Q: The target is a DUF1801 domain-containing protein from the Terrabacteria group, with this sequence: MTDQTGKQAVDAYIAAAPKEAQPLLRQLRKTIKAAAPEAEERMSYGMPHYAYKGRLVYFAVFKNHIGFYPAGYANKYPEVRRYLAGAGTLRFPLGEPLPVALIEKLVKTRVGENEAKAGSKDRSVRRSSIGRSGL

The starting design is an 87-residue minibinder: SMLLMAEDQVEKELEKAIDKIAVKEKLSPTIKLHFRRQVMLHAMGIYERVEKRTDLSEKEQIKLLYKEKKKLEKQLYPILDKVIAAN

The two are predicted to dock like this:
Amino acid sequence: MTDQTGKQAVDAYIAAAPKEAQPLLRQLRKTIKAAAPEAEERMSYGMPHYAYKGRLVYFAVFKNHIGFYPAGYANKYPEVRRYLAGAGTLRFPLGEPLPVALIEKLVKTRVGENEAKAGSKDRSVRRSSIGRSGL
Amino acid sequence: SMLLMAEDQVEKELEKAIDKIAVKEKLSPTIKLHFRRQVMLHAMGIYERVEKRTDLSEKEQIKLLYKEKKKLEKQLYPILDKVIAAN
């Protein structure tokens, strides 16, 4: 069995997408990777998916838009509201430039949250291991 | 972490369950895409709820995760019915 990496699967996903969507999908991928350089690139539910100390984001191409998941952070980044669709979705229309700066902020925010969760867990485990040995 | 590894395993199992249904029911590519998306969104909700249970041990969180995953598996056909009706 040849090594079929998540990178290769995402390469194939983008190559199979409608030609007019491919530049936006490449730009989205580049933006995510720049914001989360240590993230693992995967394929889940037939969608590109990114993980770093937990789940970061998914995206998928549809007929007229790119879906980006999860939706959130509208209070922190009000411009999210322009792209909100129901059921935890951000929609980026194929006929418009991607909001690259917003996407970068969203991905970095999730990276920071995952790092904080991992750091908190490490401190808890370390204190438990140390605190009662005494001798 | 053990919880994150368990969530990865749950995701693989849900994908397998979706693929079995898609074959059995001869889903069109469009219906399959929307079905996968809906199940993914439900699963993400499960992961978030389980991860927020910091009052539980990691073993207890994993038990809760599998309990929630079994509930979702029982809802796969109801979810598919909604996808079909919407499309």
């Amino acid at each position: 069995m040849t090594d079929q990496t998540g990178k290769q699967a995402v390469d194939a996903y983008i190559a199979a997408a409608p030609k007019e969507a491919q530049p936006l999908l490449r730009q989205l991928r580049k933006t995510i990777k720049a914001a989360a350089p240590e993230a693992e690139e995967r394929m889940s539910y037939g969608m590109p998916h990114y993980a770093y100390k937990g789940r970061l984001v998914y995206f998928a191409v549809f007929k007229n838009h790119i879906g980006f998941y999860p939706a959130g952070y509208a209070n922190k980044y009000p411009e999210v509201r322009r792209y909100l669709a129901g059921a935890g979705t951000l929609r980026f229309p194929l006929g418009e430039p991607l909001p690259v700066a917003l996407i970068e902020k969203l991905v970095k925010t999730r990276v920071g949250e995952n790092e904080a969760k991992a750091g908190s867990k490490d401190r808890s485990v370390r204190r438990s291991s140390i605190g009662r040995s005494g001798l | 972490s053990m919880l994150l590894m368990a969530e990865d395993q749950v995701e693989k199992e849900l994908e397998k369950a979706i693929d079995k249904i898609a074959v059995k029911e001869k889903l069109s590519p469009t219906i399959k895409l929307h079905f996968r998306r809906q199940v993914m969104l439900h699963a993400m909700g499960i992961y978030e709820r389980v991860e927020k249970r910091t009052d539980l041990s990691e073993k207890e969180q994993i038990k809760l995760l599998y309990k929630e995953k079994k509930k979702l598996e029982k809802q796969l056909y109801p979810i598919l019915d909604k996808v079909i009706a919407a499309n």

How does it sit on the target?

A: Two helices form the interface. On helix 1, binder Asp8 and Glu11 make salt bridges to target arginines, while Glu11, Glu15 and Ile18 gather around the target's loop residue Tyr45. Helix 2 lays binder Leu33, His34, Arg37, Met40, Leu41 and Met44 across a largely hydrophobic target surface that includes Met47, Tyr58, Phe62 and Tyr69. All structures and binding outcomes here are computed, not measured.

Q: Each candidate is compared with the template, the best design so far. What does p.Arg36Gln do to the starting design?

A: It ranks higher and becomes the template. Binder position 36, on helix 2, rests against target Tyr45 with either side chain, so the contacts don't explain the gain. Shedding a positive charge may suit a target face that carries several basic residues.

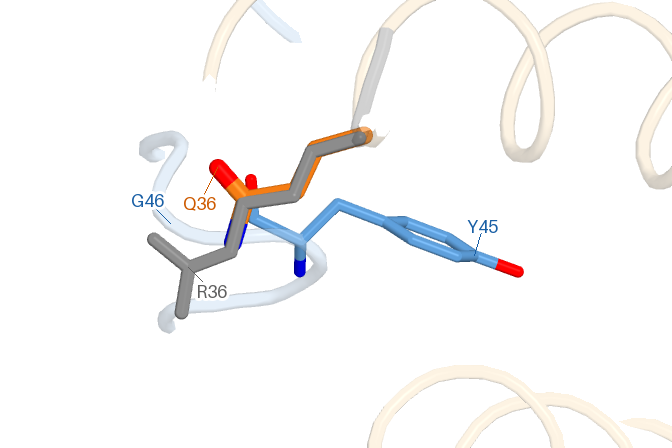
The p.Arg36Gln edit beside target Tyr45 and Gly46, with the old side chain gray, the new one orange and target residues blue. These views use one predicted model apiece and draw its polar contacts as dashes; the description keeps to bonds found in a majority of the models.

Q: With Gln36 in place, how does p.Ala43Leu fare?

A: The calculation strongly disfavors it. Both side chains only graze target Tyr45 from helix 2. Elsewhere, binder Glu11 gains a hydrogen bond to target Ser44, and binder Arg37 loses contact with target Phe62. Leucine may be awkward to accommodate, though its own target contacts don't show why.

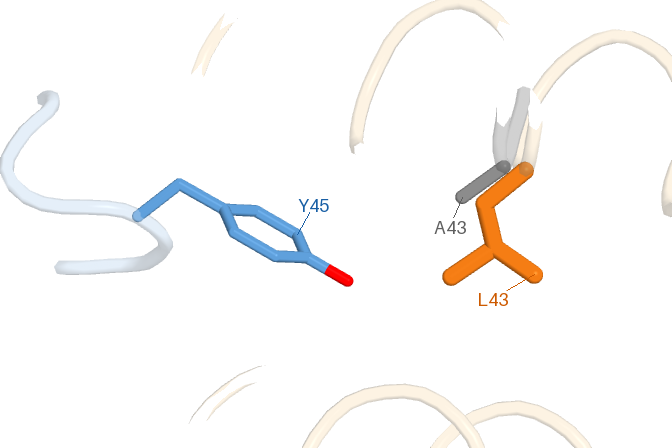
The p.Ala43Leu edit with target Tyr45.

Q: What about p.Glu51Asp?

A: The ranking is about the same, so the template keeps Glu51. Shortening this helix 2 acid by one methylene removes its salt bridge to target Lys117, which suggests that the pair contributes little.

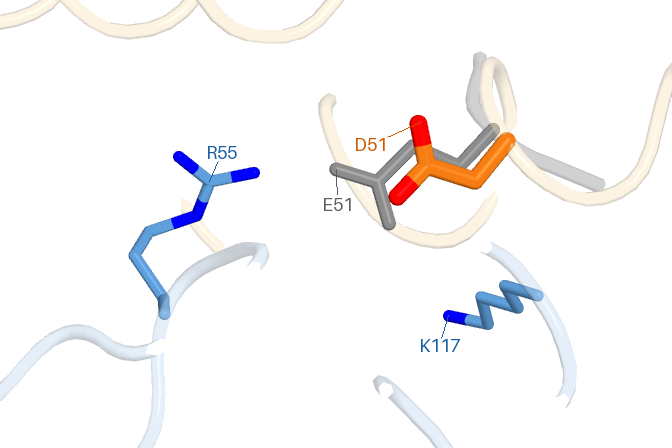
The p.Glu51Asp edit with target Arg55 and Lys117.

Q: And p.Met40Ile?

A: This candidate is a far poorer predicted binder. From helix 2, binder Met40 reaches target Tyr45, Met47, Tyr58 and Tyr69, whereas isoleucine keeps only Tyr45 and Met47. The pose shifts: binder Asp8 loses target Arg42, and binder Glu15 loses target Ser44 and the Tyr45 backbone, although binder Glu51 gains a salt bridge to target Arg110. The shorter, branched side chain probably cannot span the patch.

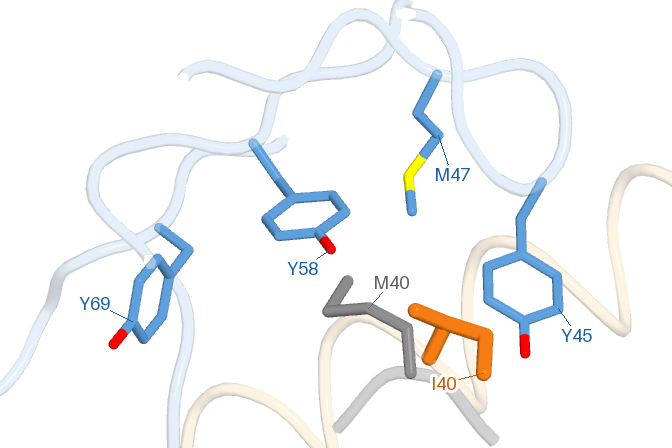
The p.Met40Ile edit among target Tyr45, Met47, Tyr58 and Tyr69.

Q: What happens with p.Ala43Met?

A: It ranks about level with the template, and Ala43 stays. Methionine also just brushes target Tyr45, while binder Glu11 and Glu15 gain hydrogen bonds to target Ser44. Size alone therefore doesn't explain the leucine result; perhaps a flexible, unbranched chain finds room where a branched one cannot.

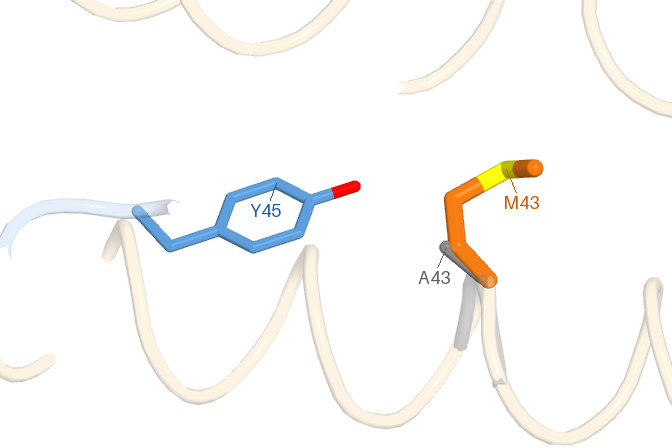
The p.Ala43Met edit near target Tyr45.

Q: How does p.Tyr47Trp compare?

A: There is no appreciable change in rank, and it is not carried forward. Either ring on helix 2 lies against target Arg55, a common arrangement for aromatics and arginine. Binder Arg37 also comes near the like charge of target Arg91. The larger ring brings no evident net benefit.

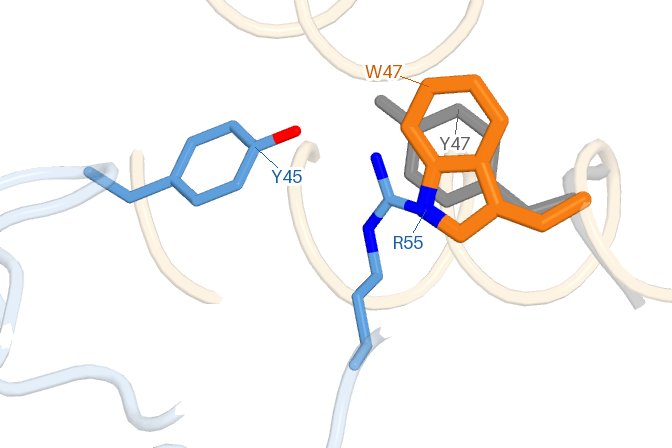
The p.Tyr47Trp edit with target Tyr45 and Arg55.

Q: What does the calculation make of p.Met44Thr?

A: It neither favors nor disfavors it, so Met44 remains. That helix 2 methionine touches target Tyr58 and Pro70, while threonine scarcely reaches Tyr58. Target Arg55 also changes partners, leaving binder Glu7, Asp8 and Glu11 for Glu51. The packing at position 44 appears dispensable in this setting.

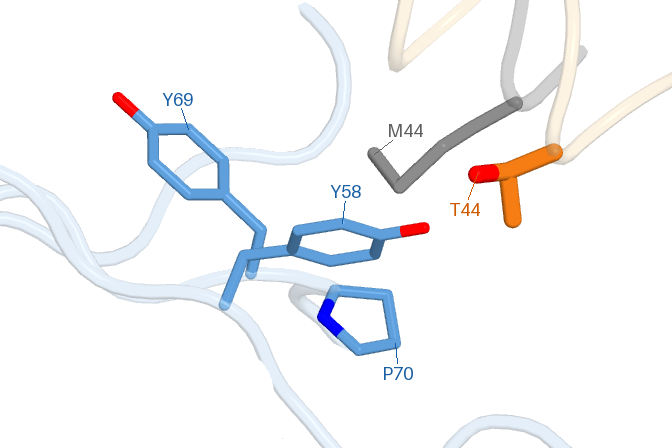
The p.Met44Thr edit with target Tyr58, Tyr69 and Pro70.

Q: And p.Met40Val?

A: It is predicted to destabilize the complex greatly. Valine retains target Tyr45, Met47 and Tyr58 but loses Tyr69, while binder Glu11 picks up packing against target Tyr58. As with isoleucine, being hydrophobic seems insufficient without methionine's reach and shape.

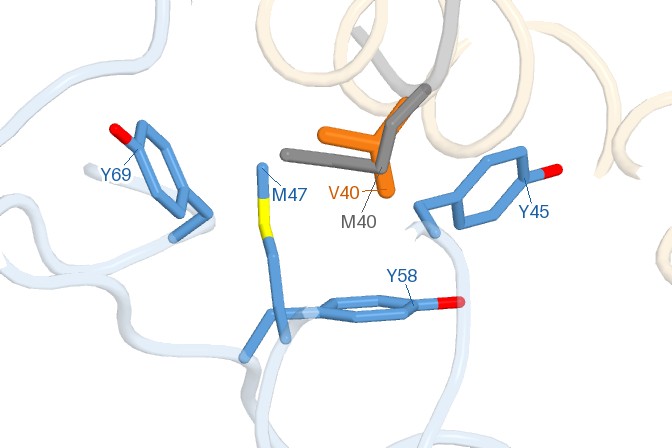
The p.Met40Val edit among target Tyr45, Met47, Tyr58 and Tyr69.

Q: Where does p.Ile18Met rank?

A: Far lower than the template. Binder Ile18, on helix 1, sits against target Tyr45. Methionine makes no consistent contact with the target, and the binder adopts a different pose. Isoleucine's compact shape may help seat the helix against that loop.

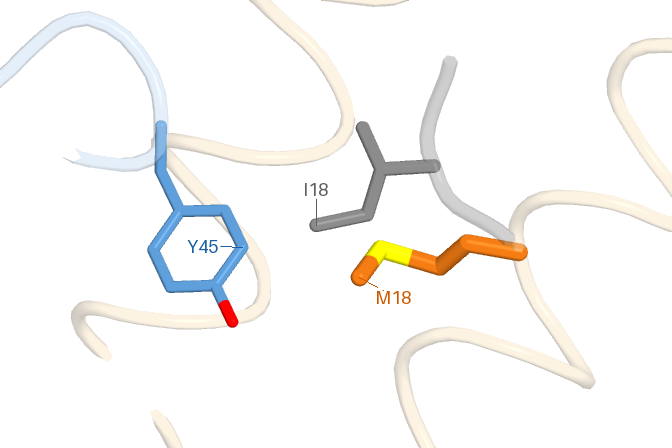
The p.Ile18Met edit with target Tyr45.

Q: What is the prediction for p.Met40Ser?

A: It is heavily disfavored. Serine touches only target Tyr45, giving up Met47, Tyr58 and Tyr69, and binder Glu15 loses its hydrogen bond to the target Tyr45 backbone. A small polar group probably leaves this hydrophobic patch poorly covered.

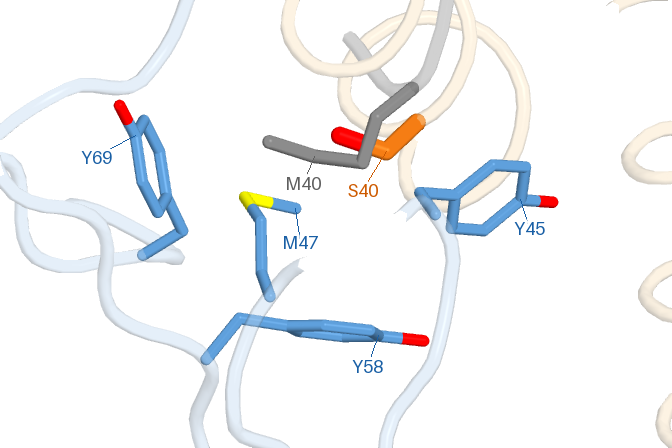
The p.Met40Ser edit with target Tyr45, Met47, Tyr58 and Tyr69.

Q: How about p.His34Phe?

A: The result is a much poorer predicted binder. His34, on the binder's helix 2, nestles against target Phe62, but phenylalanine only skims that residue and its neighbor Val61. Binder Leu41 also loses a contact that it makes with target Gly88 in the template. Histidine's smaller, polar ring may fit this spot better than a more hydrophobic one.

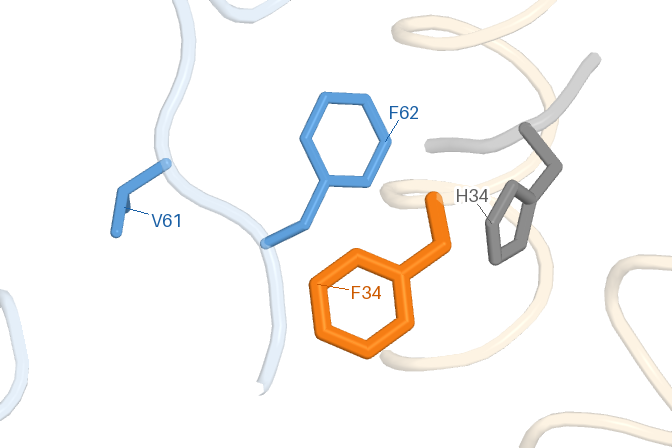
The p.His34Phe edit beside target Val61 and Phe62.

Q: What follows from p.Leu4Asp?

A: It ranks lower, so Leu4 stays. This helix 1 leucine lies against target loop residues Lys53 and Gly54, whereas aspartate finds no lasting partner, despite the nearby lysine. Target Arg55 again trades binder Glu7, Asp8 and Glu11 for Glu51. The same trade comes without a net penalty in p.Met44Thr, so the lost leucine packing is the likelier cause.

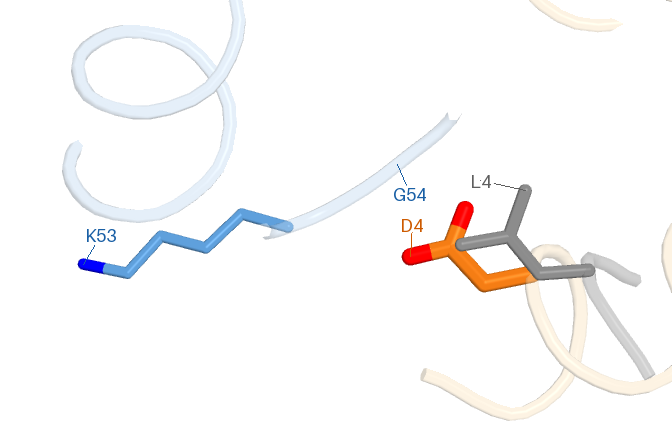
The p.Leu4Asp edit with target Lys53 and Gly54.

Q: And p.Met40Tyr?

A: A large destabilization of the complex is predicted. Tyrosine still contacts target Tyr45, Met47, Tyr58 and Tyr69, and binder Glu11 gains a hydrogen bond to target Ser44, so missing contacts cannot account for it. Taken together, the position 40 candidates suggest that the site needs both reach and a slim, flexible shape, which a rigid ring lacks.

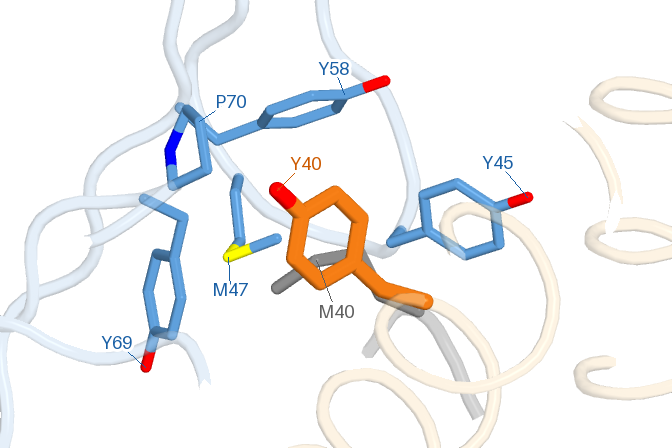
The p.Met40Tyr edit among target Tyr45, Met47, Tyr58, Tyr69 and Pro70.

Q: What does p.Asp8Glu do?

A: It leaves the ranking essentially unchanged and is not kept. Binder Asp8, on helix 1, pairs with target Arg42 and Arg55, while the longer glutamate pairs only with Arg42. Target Arg55 also leaves binder Glu7 and Glu11 for Glu51, which may compensate.

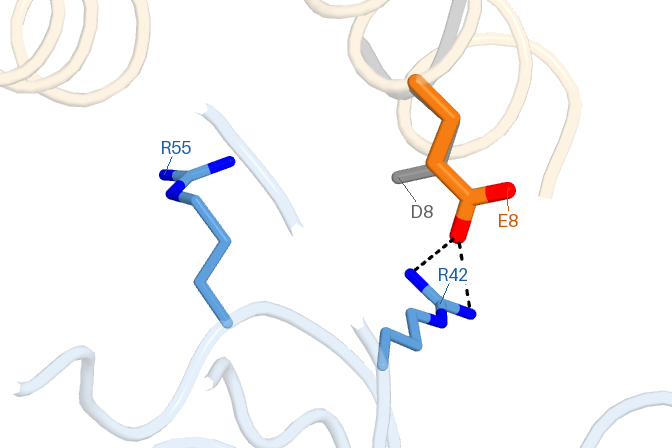
The p.Asp8Glu edit with target Arg42 and Arg55.

Q: How does p.Glu11Asp fare?

A: It is favored by the calculation and joins Gln36 in the template. On helix 1, aspartate keeps the hydrogen bond and packing with target Tyr45, but drops glutamate's hydrogen bond to target Tyr58 and salt bridge to Arg55. That arginine also exchanges binder Glu7 and Asp8 for Glu51. Meanwhile, binder Leu14 now meets target Tyr45, and binder Glu15 hydrogen-bonds to target Ser44. The shorter acid may let the helix settle more snugly around the Tyr45 loop.

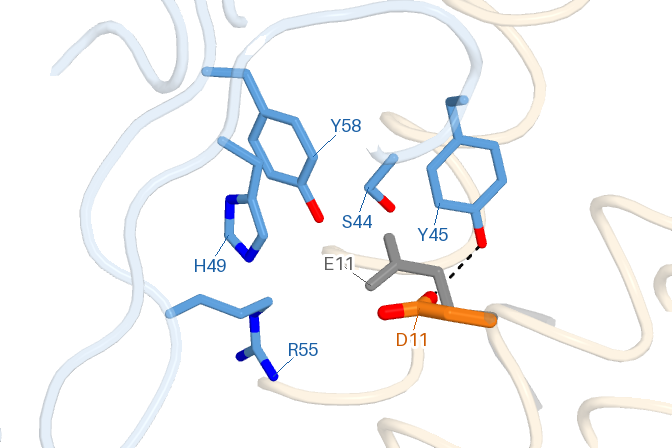
The p.Glu11Asp edit with target Ser44, Tyr45, His49, Arg55 and Tyr58.

Q: From that template, what about p.Asp11Phe?

A: It ranks far lower, and Asp11 stays. The prediction cannot place this candidate reliably on the target, so its contacts are unknown. Phenylalanine cannot make aspartate's side-chain hydrogen bond to target Tyr45, and its bulk plausibly crowds a site that suits a short acid.

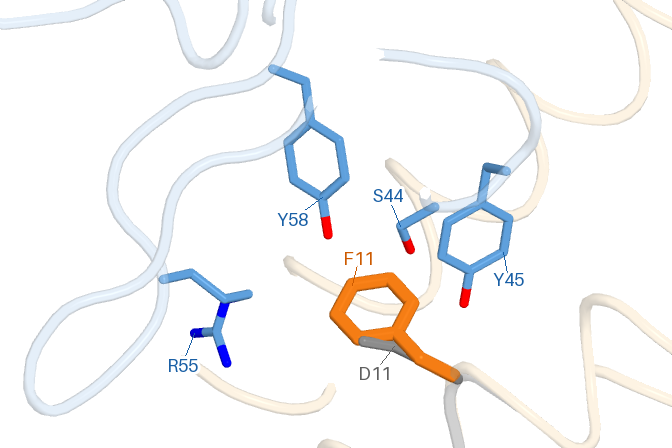
The p.Asp11Phe candidate laid onto the template's pose, with target Ser44, Tyr45, Arg55 and Tyr58.

Q: And p.Arg37Val?

A: This is a better predicted binder, and it becomes the template. Before the edit, Arg37 on helix 2 lies against target Phe62 and Tyr69; valine contacts target Met47 and Tyr69. Target Arg55 leaves binder Glu51, forming a hydrogen bond to the binder's Glu7 backbone and salt bridges with Asp8 and Asp11. A compact nonpolar side chain probably suits this hydrophobic patch, and removing a positive charge may also help.

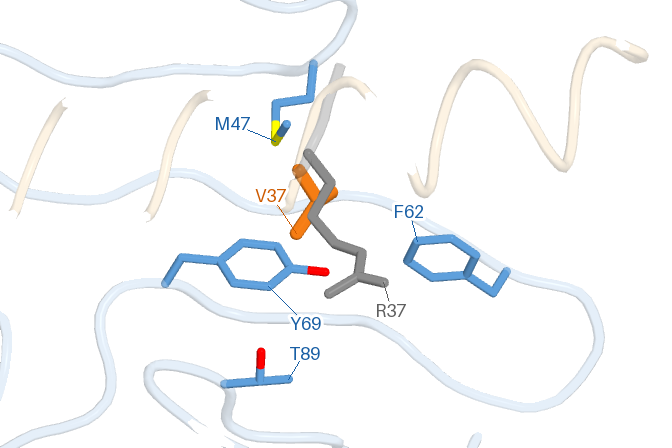
The p.Arg37Val edit with target Met47, Phe62, Tyr69 and Thr89.

Q: Which design ranks highest overall?

A: The one carrying p.Glu11Asp + p.Gln36's parent edit p.Arg36Gln + p.Arg37Val, a far better predicted binder than the start. Its interface is modelled with confidence, and its sequence is: SMLLMAEDQVDKELEKAIDKIAVKEKLSPTIKLHFQVQVMLHAMGIYERVEKRTDLSEKEQIKLLYKEKKKLEKQLYPILDKVIAAN

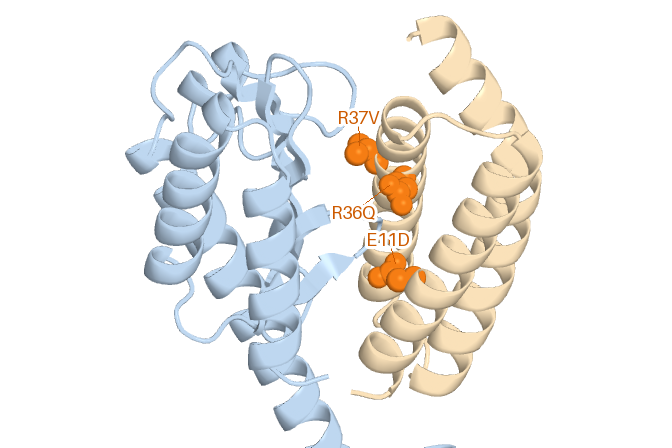
The whole final complex, with the target pale blue, the binder pale orange and the side chains that differ from the start as orange spheres.

Q: What does this target want from a binder?

A: The predictions favor a closely fitted hydrophobic center on helix 2. Binder Met40 spans target Tyr45, Met47, Tyr58 and Tyr69, with a small nonpolar Val37 alongside it and His34 against target Phe62. They also favor surrounding target Tyr45 with a short acid at binder position 11, isoleucine at 18 and neutral glutamine at 36, supported by Leu14 and Glu15. Binder Leu4 covers target Lys53 and Gly54, and the helix 1 acids face target Arg42 and Arg55, though individual salt bridges appear exchangeable.

Binder positions 8, 44, 47 and 51 tolerate the edits tried without any clear gain. The calculation disfavors shorter, branched or aromatic replacements for Met40, phenylalanine at 11 or 34, methionine at 18, leucine at 43 and aspartate at 4. On this surface, predicted binding seems to depend more on side-chain shape than on added bulk or hydrophobicity.